Mutations in a minibinder against a Yersinia alsatica UTRA domain-containing protein

The target was a UTRA domain-containing protein from Yersinia alsatica.

Target sequence: MVRSDPYALISDLIEKNYGVKSKEVRQTITAVGVSPKIAKVLGVEPGSPALRIVRRYVDHNGETFVMTISIHPADRYACSIVLRPQS

Starting binder sequence: MSEFERRRVERLAEGFVQFVLIEGEDVDDPAAIERMGRVNLNLIEPVLKEMLSPEQFSYFVDYAFAYLKEELN

Computed backbone of the complex, before any changes:
């Protein structure tokens, strides 16, 4: 069993809870350097590479009902996406 | 609540506070960040109550907001 990063665990719980309640999740991922303020929070070097992920959870009426912003140091996180061709 | 269980709740609360601080990166007002913390607590509360006993949830909240206040100083 892999020991979880508490920050990542919180992000995962929010995604699980609100992803199932949404029609779609609109995700924007950008590469950033970690600000000095956030570097202190995460225990990483300022300016180190990270992914900034903005998720907008959209309900069945087309309205955004939850928006989250997370920052994941590149040495602790990878975003993997499986794209399947439509038959 | 055992010491092991207390530490587990504390680590979860610390992760929650890290989440709040990261979302509030561009917010300069500590009071605004604390309000963000209460909004985010409401968002995650149903999941937390499935994971935590009432005693553990109460401790989570107390610990999280004490920790957040300390970090904002």
């Amino acid at each position: 069993m892999v020991r979880s990063d508490p920050y990542a665990l919180i992000s995962d719980l929010i995604e699980k809870n609100y992803g199932v309640k949404s029609k779609e999740v609109r995700q924007t991922i950008t590469a950033v350097g970690v600000s000095p303020k956030i570097a202190k929070v995460l225990g990483v070097e300022p300016g180190s590479p990270a992914l900034r992920i903005v998720r907008r959870y959209v309900d069945h009426n087309g309205e955004t009902f939850v928006m989250t912003i997370s920052i994941h140091p590149a040495d602790r996180y990878a975003c993997s996406i499986v794209l399947r061709p439509q038959s | 609540m055992s010491e092991f269980e207390r530490r587990r709740v504390e680590r979860l609360a610390e992760g929650f506070v890290q989440f709040v601080l990261i979302e509030g990166e561009d917010v300069d007002d500590p009071a605004a960040i604390e309000r963000m913390g209460r909004v985010n607590l409401n968002l995650i509360e149903p999941v937390l109550k499935e994971m935590l006993s009432p005693e553990q949830f109460s401790y989570f909240v107390d610990y999280a907001f004490a920790y957040l206040k300390e970090e904002l100083n």

All structures and effects on binding were computed, and none was measured.

Design 1, Phe4Glu + Gly15Ala, ranked better than the starting binder and became the incumbent. In the binder's first helix, Gly15 had only grazed target Pro6, Tyr7 and Ile10, whereas alanine packed against Pro6 and Tyr7. Binder Asn40 and Leu43 gained contact with target Ile14, although some packing was lost elsewhere. Position 4 made no lasting contact, so the added, helix-favoring methyl group was the likelier contributor.

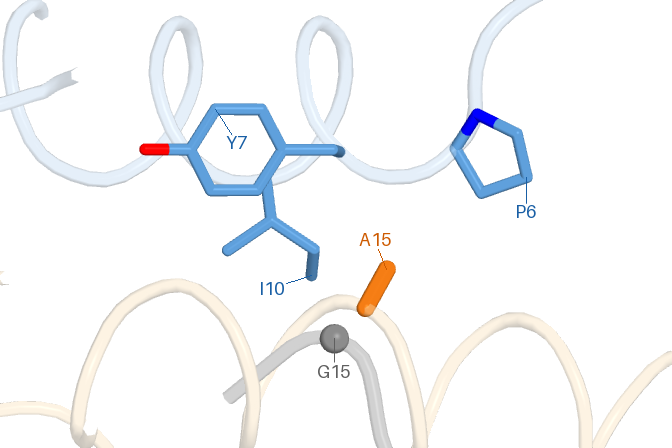
Gly15Ala, with the old residue in gray, the new one in orange and target Pro6, Tyr7 and Ile10 in blue. Throughout, dashed lines are the polar contacts of just the one model drawn; the text goes by what most predictions agree on, which may be fewer bonds.

Design 2 added Arg11Ser + Val47Asp + Ala66Ser and ranked far better, replacing the incumbent. In the second helix, Asp47 kept valine's packing against target Leu13 while adding a salt bridge to target Lys16 and a hydrogen bond to target Asn17. Binder position 11 still only brushed the target, and position 66 had no stable contact. The new polar pairing plausibly explained the gain, although it was not tested alone.

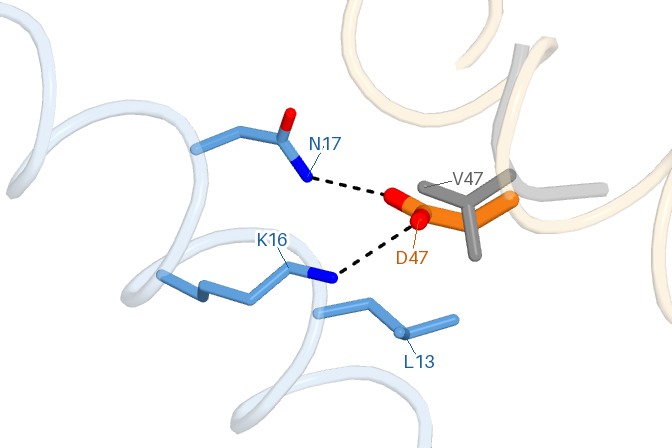
Val47Asp beside target Leu13, Lys16 and Asn17.

Design 3, Leu12Met + Leu21Val + Leu43Phe, was expected to reduce affinity sharply. Met12 and Val21 largely lost the leucines' packing against target Ile10 and Val41, respectively, and Phe43 exchanged target Ile14 for Lys21. Looser coverage of these hydrophobic residues probably outweighed the contacts gained elsewhere.

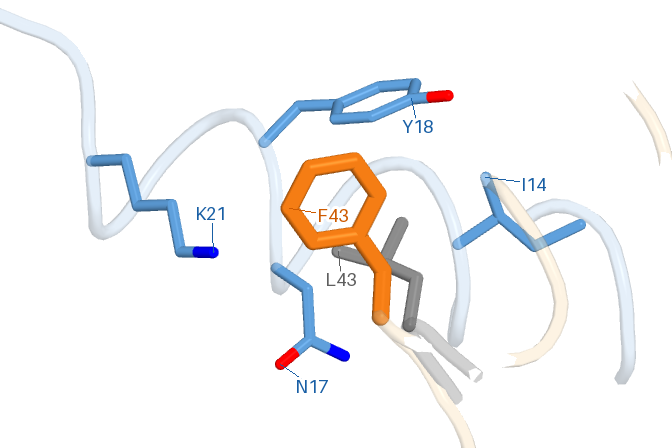
Leu43Phe with target Ile14, Asn17, Tyr18 and Lys21.

With Phe16Tyr + Ile22Leu + Glu25Lys, design 4 ranked far worse than the incumbent. It could not be placed reliably on the target. Binder Phe16 had rested on target Ile10, and binder Ile22 among target Tyr7, Ile38, Leu42 and Ile71. Glu25, in the binder's loop, had lain against target Lys37, so charge repulsion may have compounded a poorer hydrophobic fit.

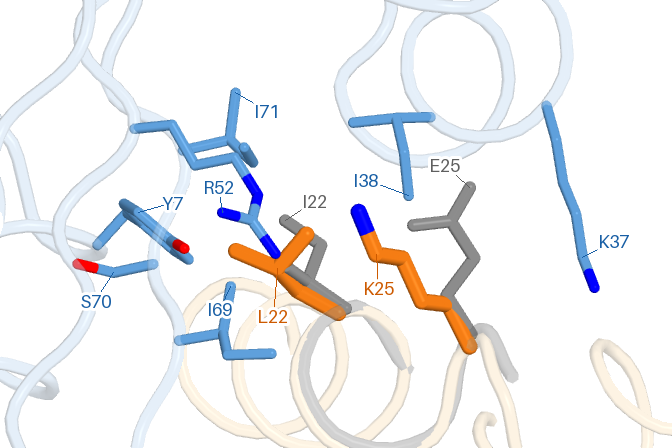
Ile22Leu + Glu25Lys overlaid on the incumbent's pose, near target Tyr7, Lys37, Ile38 and Ile71.

Design 5, Ser11Phe + Ala15Tyr, ranked much worse. Phe11 found no stable partner, and Tyr15 touched the same target residues as alanine, Pro6 and Tyr7, while binder Leu21 lost target Val41. The bulky ring may have shifted the first helix.

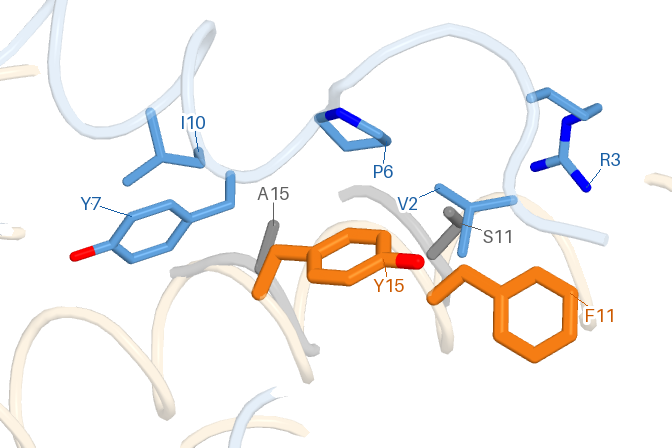
Ser11Phe + Ala15Tyr near target Pro6, Tyr7 and Ile10.

In design 6, the reversions Ser11Arg + Ala15Gly + Asp47Val were expected to reduce affinity greatly. No dependable binding mode emerged once the methyl group against target Pro6 and Tyr7 and the carboxylate facing target Lys16 and Asn17 were gone. The binder's remaining mutations, at positions 4 and 66, thus appeared insufficient to sustain the earlier gains.

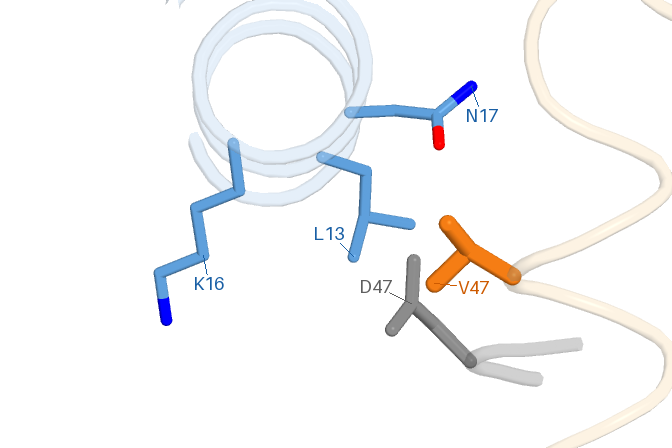
Asp47Val beside target Leu13, Lys16 and Asn17.

Design 7 carried Ala15Met + Leu43Val and ranked far worse. Met15 still met target Pro6 and Tyr7, and Val43 still met target Ile14, Asn17 and Tyr18. Only the packing of binder Gln18 against target Leu42 disappeared, so the contacts did little to explain so large a decline.

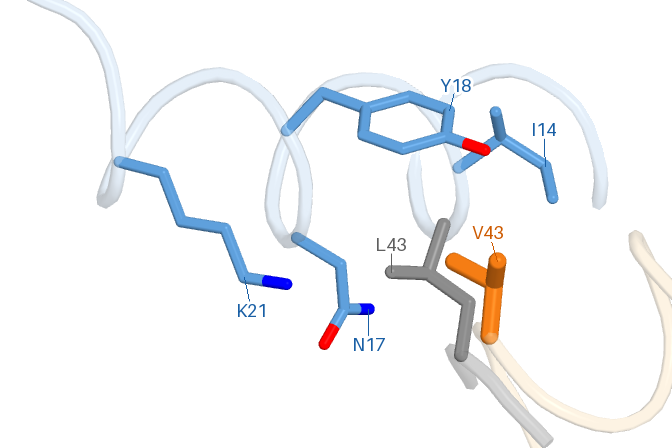
Leu43Val with target Ile14, Asn17, Tyr18 and Lys21.

For design 8, Glu23Lys + Ile44Leu, a large reduction in affinity was expected. Like the glutamate, Lys23 only skimmed the target strand around Ile69, while Leu44 kept target Leu13 and Ile14 and also reached Ile10. The contacts offered no clear cause, though the reversed charge or altered branching may have mattered.

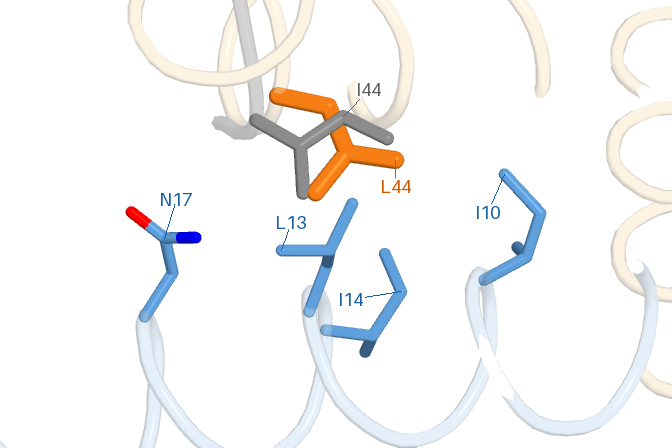
Ile44Leu among target Ile10, Leu13, Ile14 and Asn17.

Design 9, Glu23Met + Asn40Phe + Met51Leu, ranked about level with the incumbent, which was retained. Met23 packed against target Thr68 and Ile69, and Phe40 added target Tyr18 to the existing Ile14 contact, but Leu51 drew back from target Leu9. The extra hydrophobic contact either contributed little or was offset.

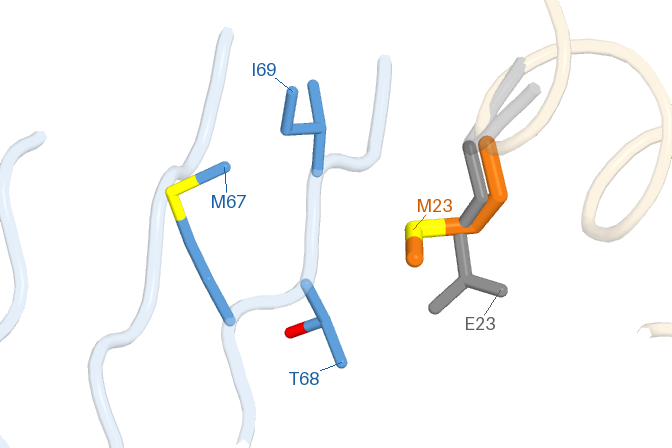
Glu23Met alongside target Met67, Thr68 and Ile69.

Ala15Gly + Ile22Phe made design 10 rank far worse. Its position on the target was uncertain. Glycine removed the methyl group facing target Pro6 and Tyr7, and phenylalanine may have been too large for the site that isoleucine had filled near target Ile38 and Ile71.

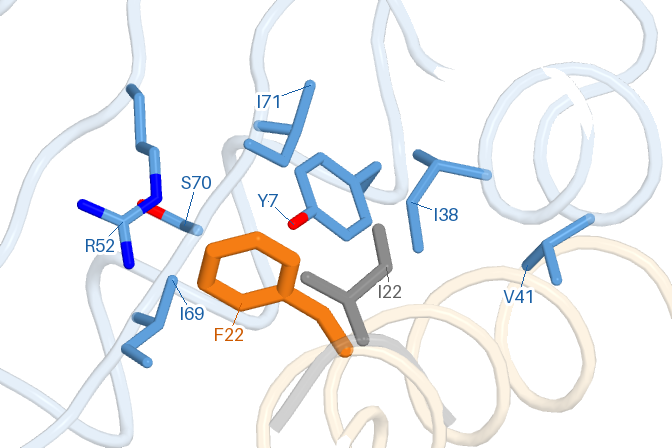
Ile22Phe superimposed on the incumbent's pose, with target Tyr7, Ile38, Val41 and Ile71.

Design 11, Ala15Met + Gln18Phe + Ile44Tyr, was expected to reduce affinity markedly. Modelling gave no trustworthy complex. Each mutation enlarged a side chain already in contact, at positions 15 and 18 with target Tyr7 and at position 44 with target Leu13 and Ile14, making crowding a plausible cause.

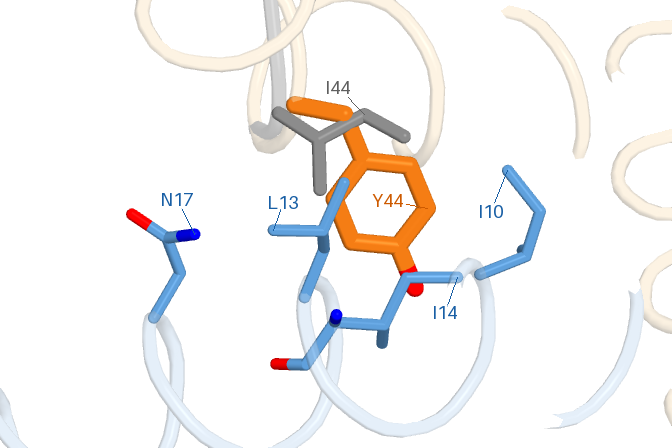
Ile44Tyr overlaid on the incumbent's pose, with target Ile10, Leu13, Ile14 and Asn17.

Design 12 introduced Ala15Val + Glu23Asp + Leu43Ala and ranked much worse. Val15 additionally reached target Ile10, and Asp23 hydrogen-bonded to the backbone of target Ile69. However, Ala43 lost target Ile14, and binder Gln18 lost target Leu42. The missing packing, perhaps with valine's weaker helix preference, may have cost more than the new contacts supplied.

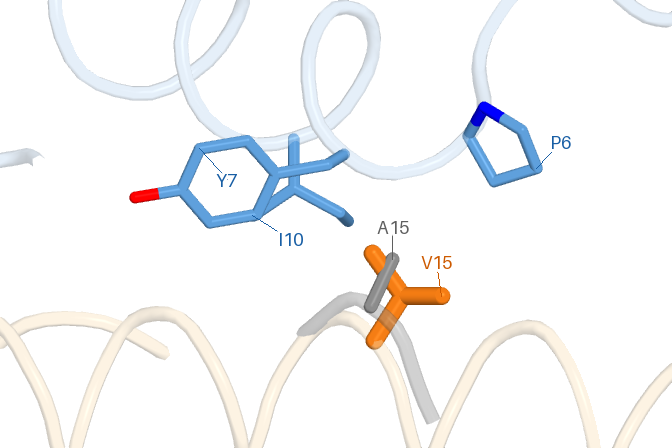
Ala15Val beside target Pro6, Tyr7 and Ile10.

Design 13, Ile22Thr + Leu43Phe + Ile44Arg, ranked far worse. No bound arrangement was predicted with confidence. Both isoleucines had covered nonpolar surface, including target Ile38 and Leu42 for position 22 and target Leu13 and Ile14 for position 44, which probably suited neither a hydroxyl group nor a charge.

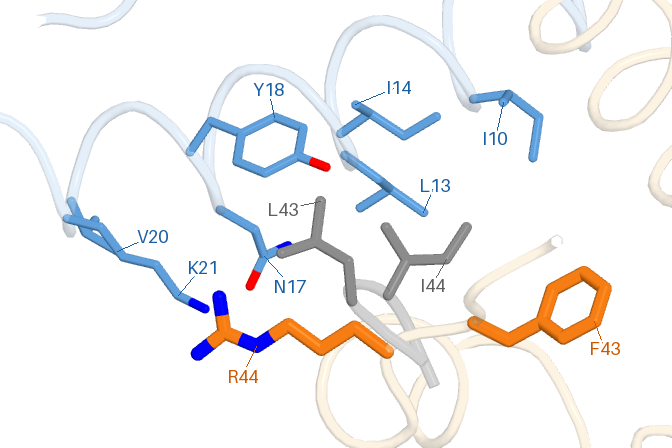
Leu43Phe + Ile44Arg superimposed on the incumbent's pose, near target Leu13, Ile14, Asn17 and Tyr18.

In design 14, Phe19Glu + Glu23Gly was expected to reduce affinity substantially. The binder's placement was unresolved. Its Phe19 had spanned target Tyr7, Ile10, Ser11 and Ile14, a mostly hydrophobic patch where burying a carboxylate would be costly. Glycine may also have frayed the end of the first helix.

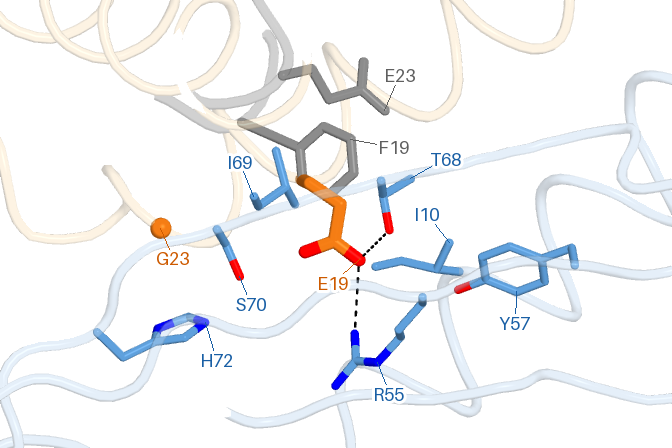
Phe19Glu + Glu23Gly overlaid on the incumbent's pose, near target Ile10, Thr68 and Ile69.

Design 15, Gln18Ile + Met51Tyr, ranked much worse than the incumbent. Ile18 retained target Tyr7, Val41 and Leu42, and Tyr51 retained target Leu9. Elsewhere, binder Leu21 lost target Val41 and binder Glu25 lost a backbone hydrogen bond with target Lys37, suggesting a shift of the first helix and adjoining loop.

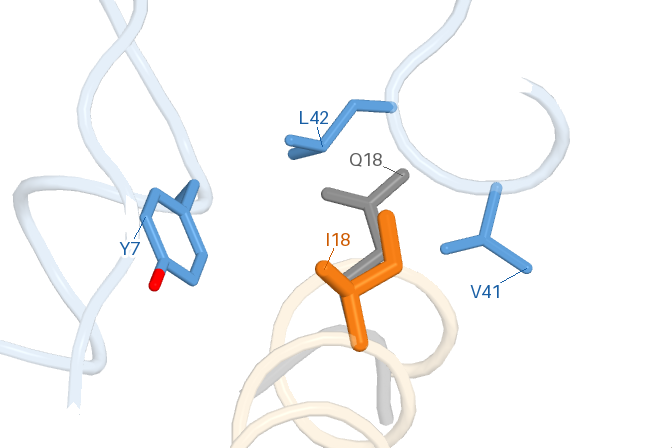
Gln18Ile with target Tyr7, Val41 and Leu42.

With Leu12Phe + Leu43Lys, design 16 was expected to have greatly reduced affinity. Phe12 kept leucine's contact with target Ile10. Lys43 made a backbone hydrogen bond with target Asn17 but lost target Ile14 and lay close to target Lys21, so lost packing and like-charge repulsion were plausible causes.

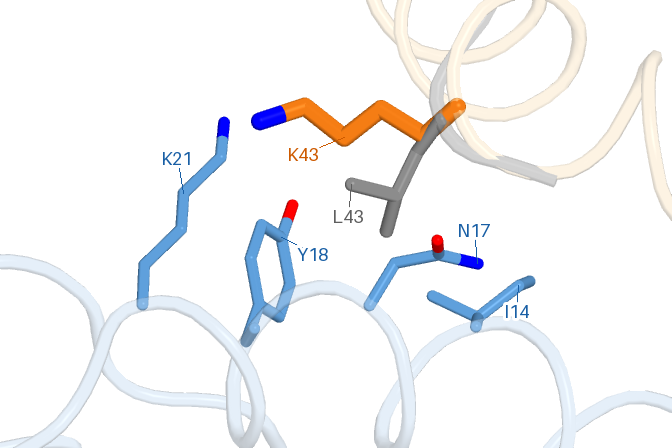
Leu43Lys with target Ile14, Asn17, Tyr18 and Lys21.

The best overall was design 2, which carried Phe4Glu + Arg11Ser + Gly15Ala + Val47Asp + Ala66Ser. It ranked far better than the starting binder, and its interface was predicted with confidence.

Final binder sequence: MSEEERRRVESLAEAFVQFVLIEGEDVDDPAAIERMGRVNLNLIEPDLKEMLSPEQFSYFVDYAFSYLKEELN

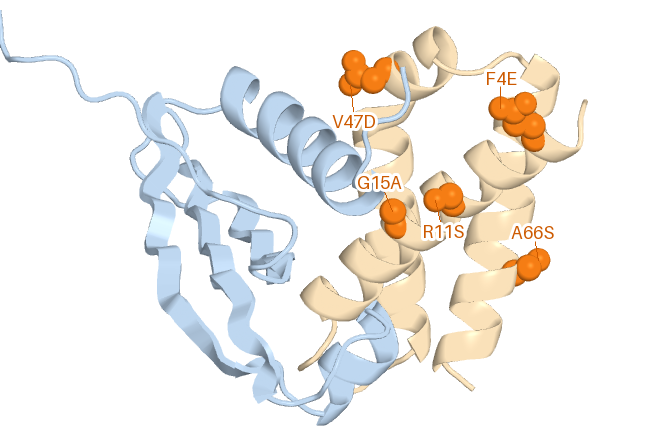
The final complex, with the target in pale blue, the binder in pale orange and side chains that differ from the start as orange spheres.

Overall, the predictions favored two binder helices fitted closely to the target's hydrophobic surface. On the first, Leu12, Phe16 and Phe19 covered the area around target Ile10, a small Ala15 sat against target Pro6 and Tyr7, and Gln18, Leu21 and Ile22 together engaged target Ile38, Val41 and Leu42. The loop's Glu25 met target Lys37. On the second helix, aliphatic Leu43 and Ile44 covered target Ile14, and acidic Asp47 paired with target Lys16 and Asn17. Binder positions 23, 40 and 51 tolerated a joint change to methionine, phenylalanine and leucine without benefit.

Because mutations always came in groups, individual preferences remained inferences. With that caveat, the predictions favored keeping alanine at binder position 15, isoleucine at 22 and 44, and leucine at 43. They disfavored added bulk at sites already packed, polar or charged replacements for the hydrophobic anchors, and positive charge near target Lys21 or Lys37.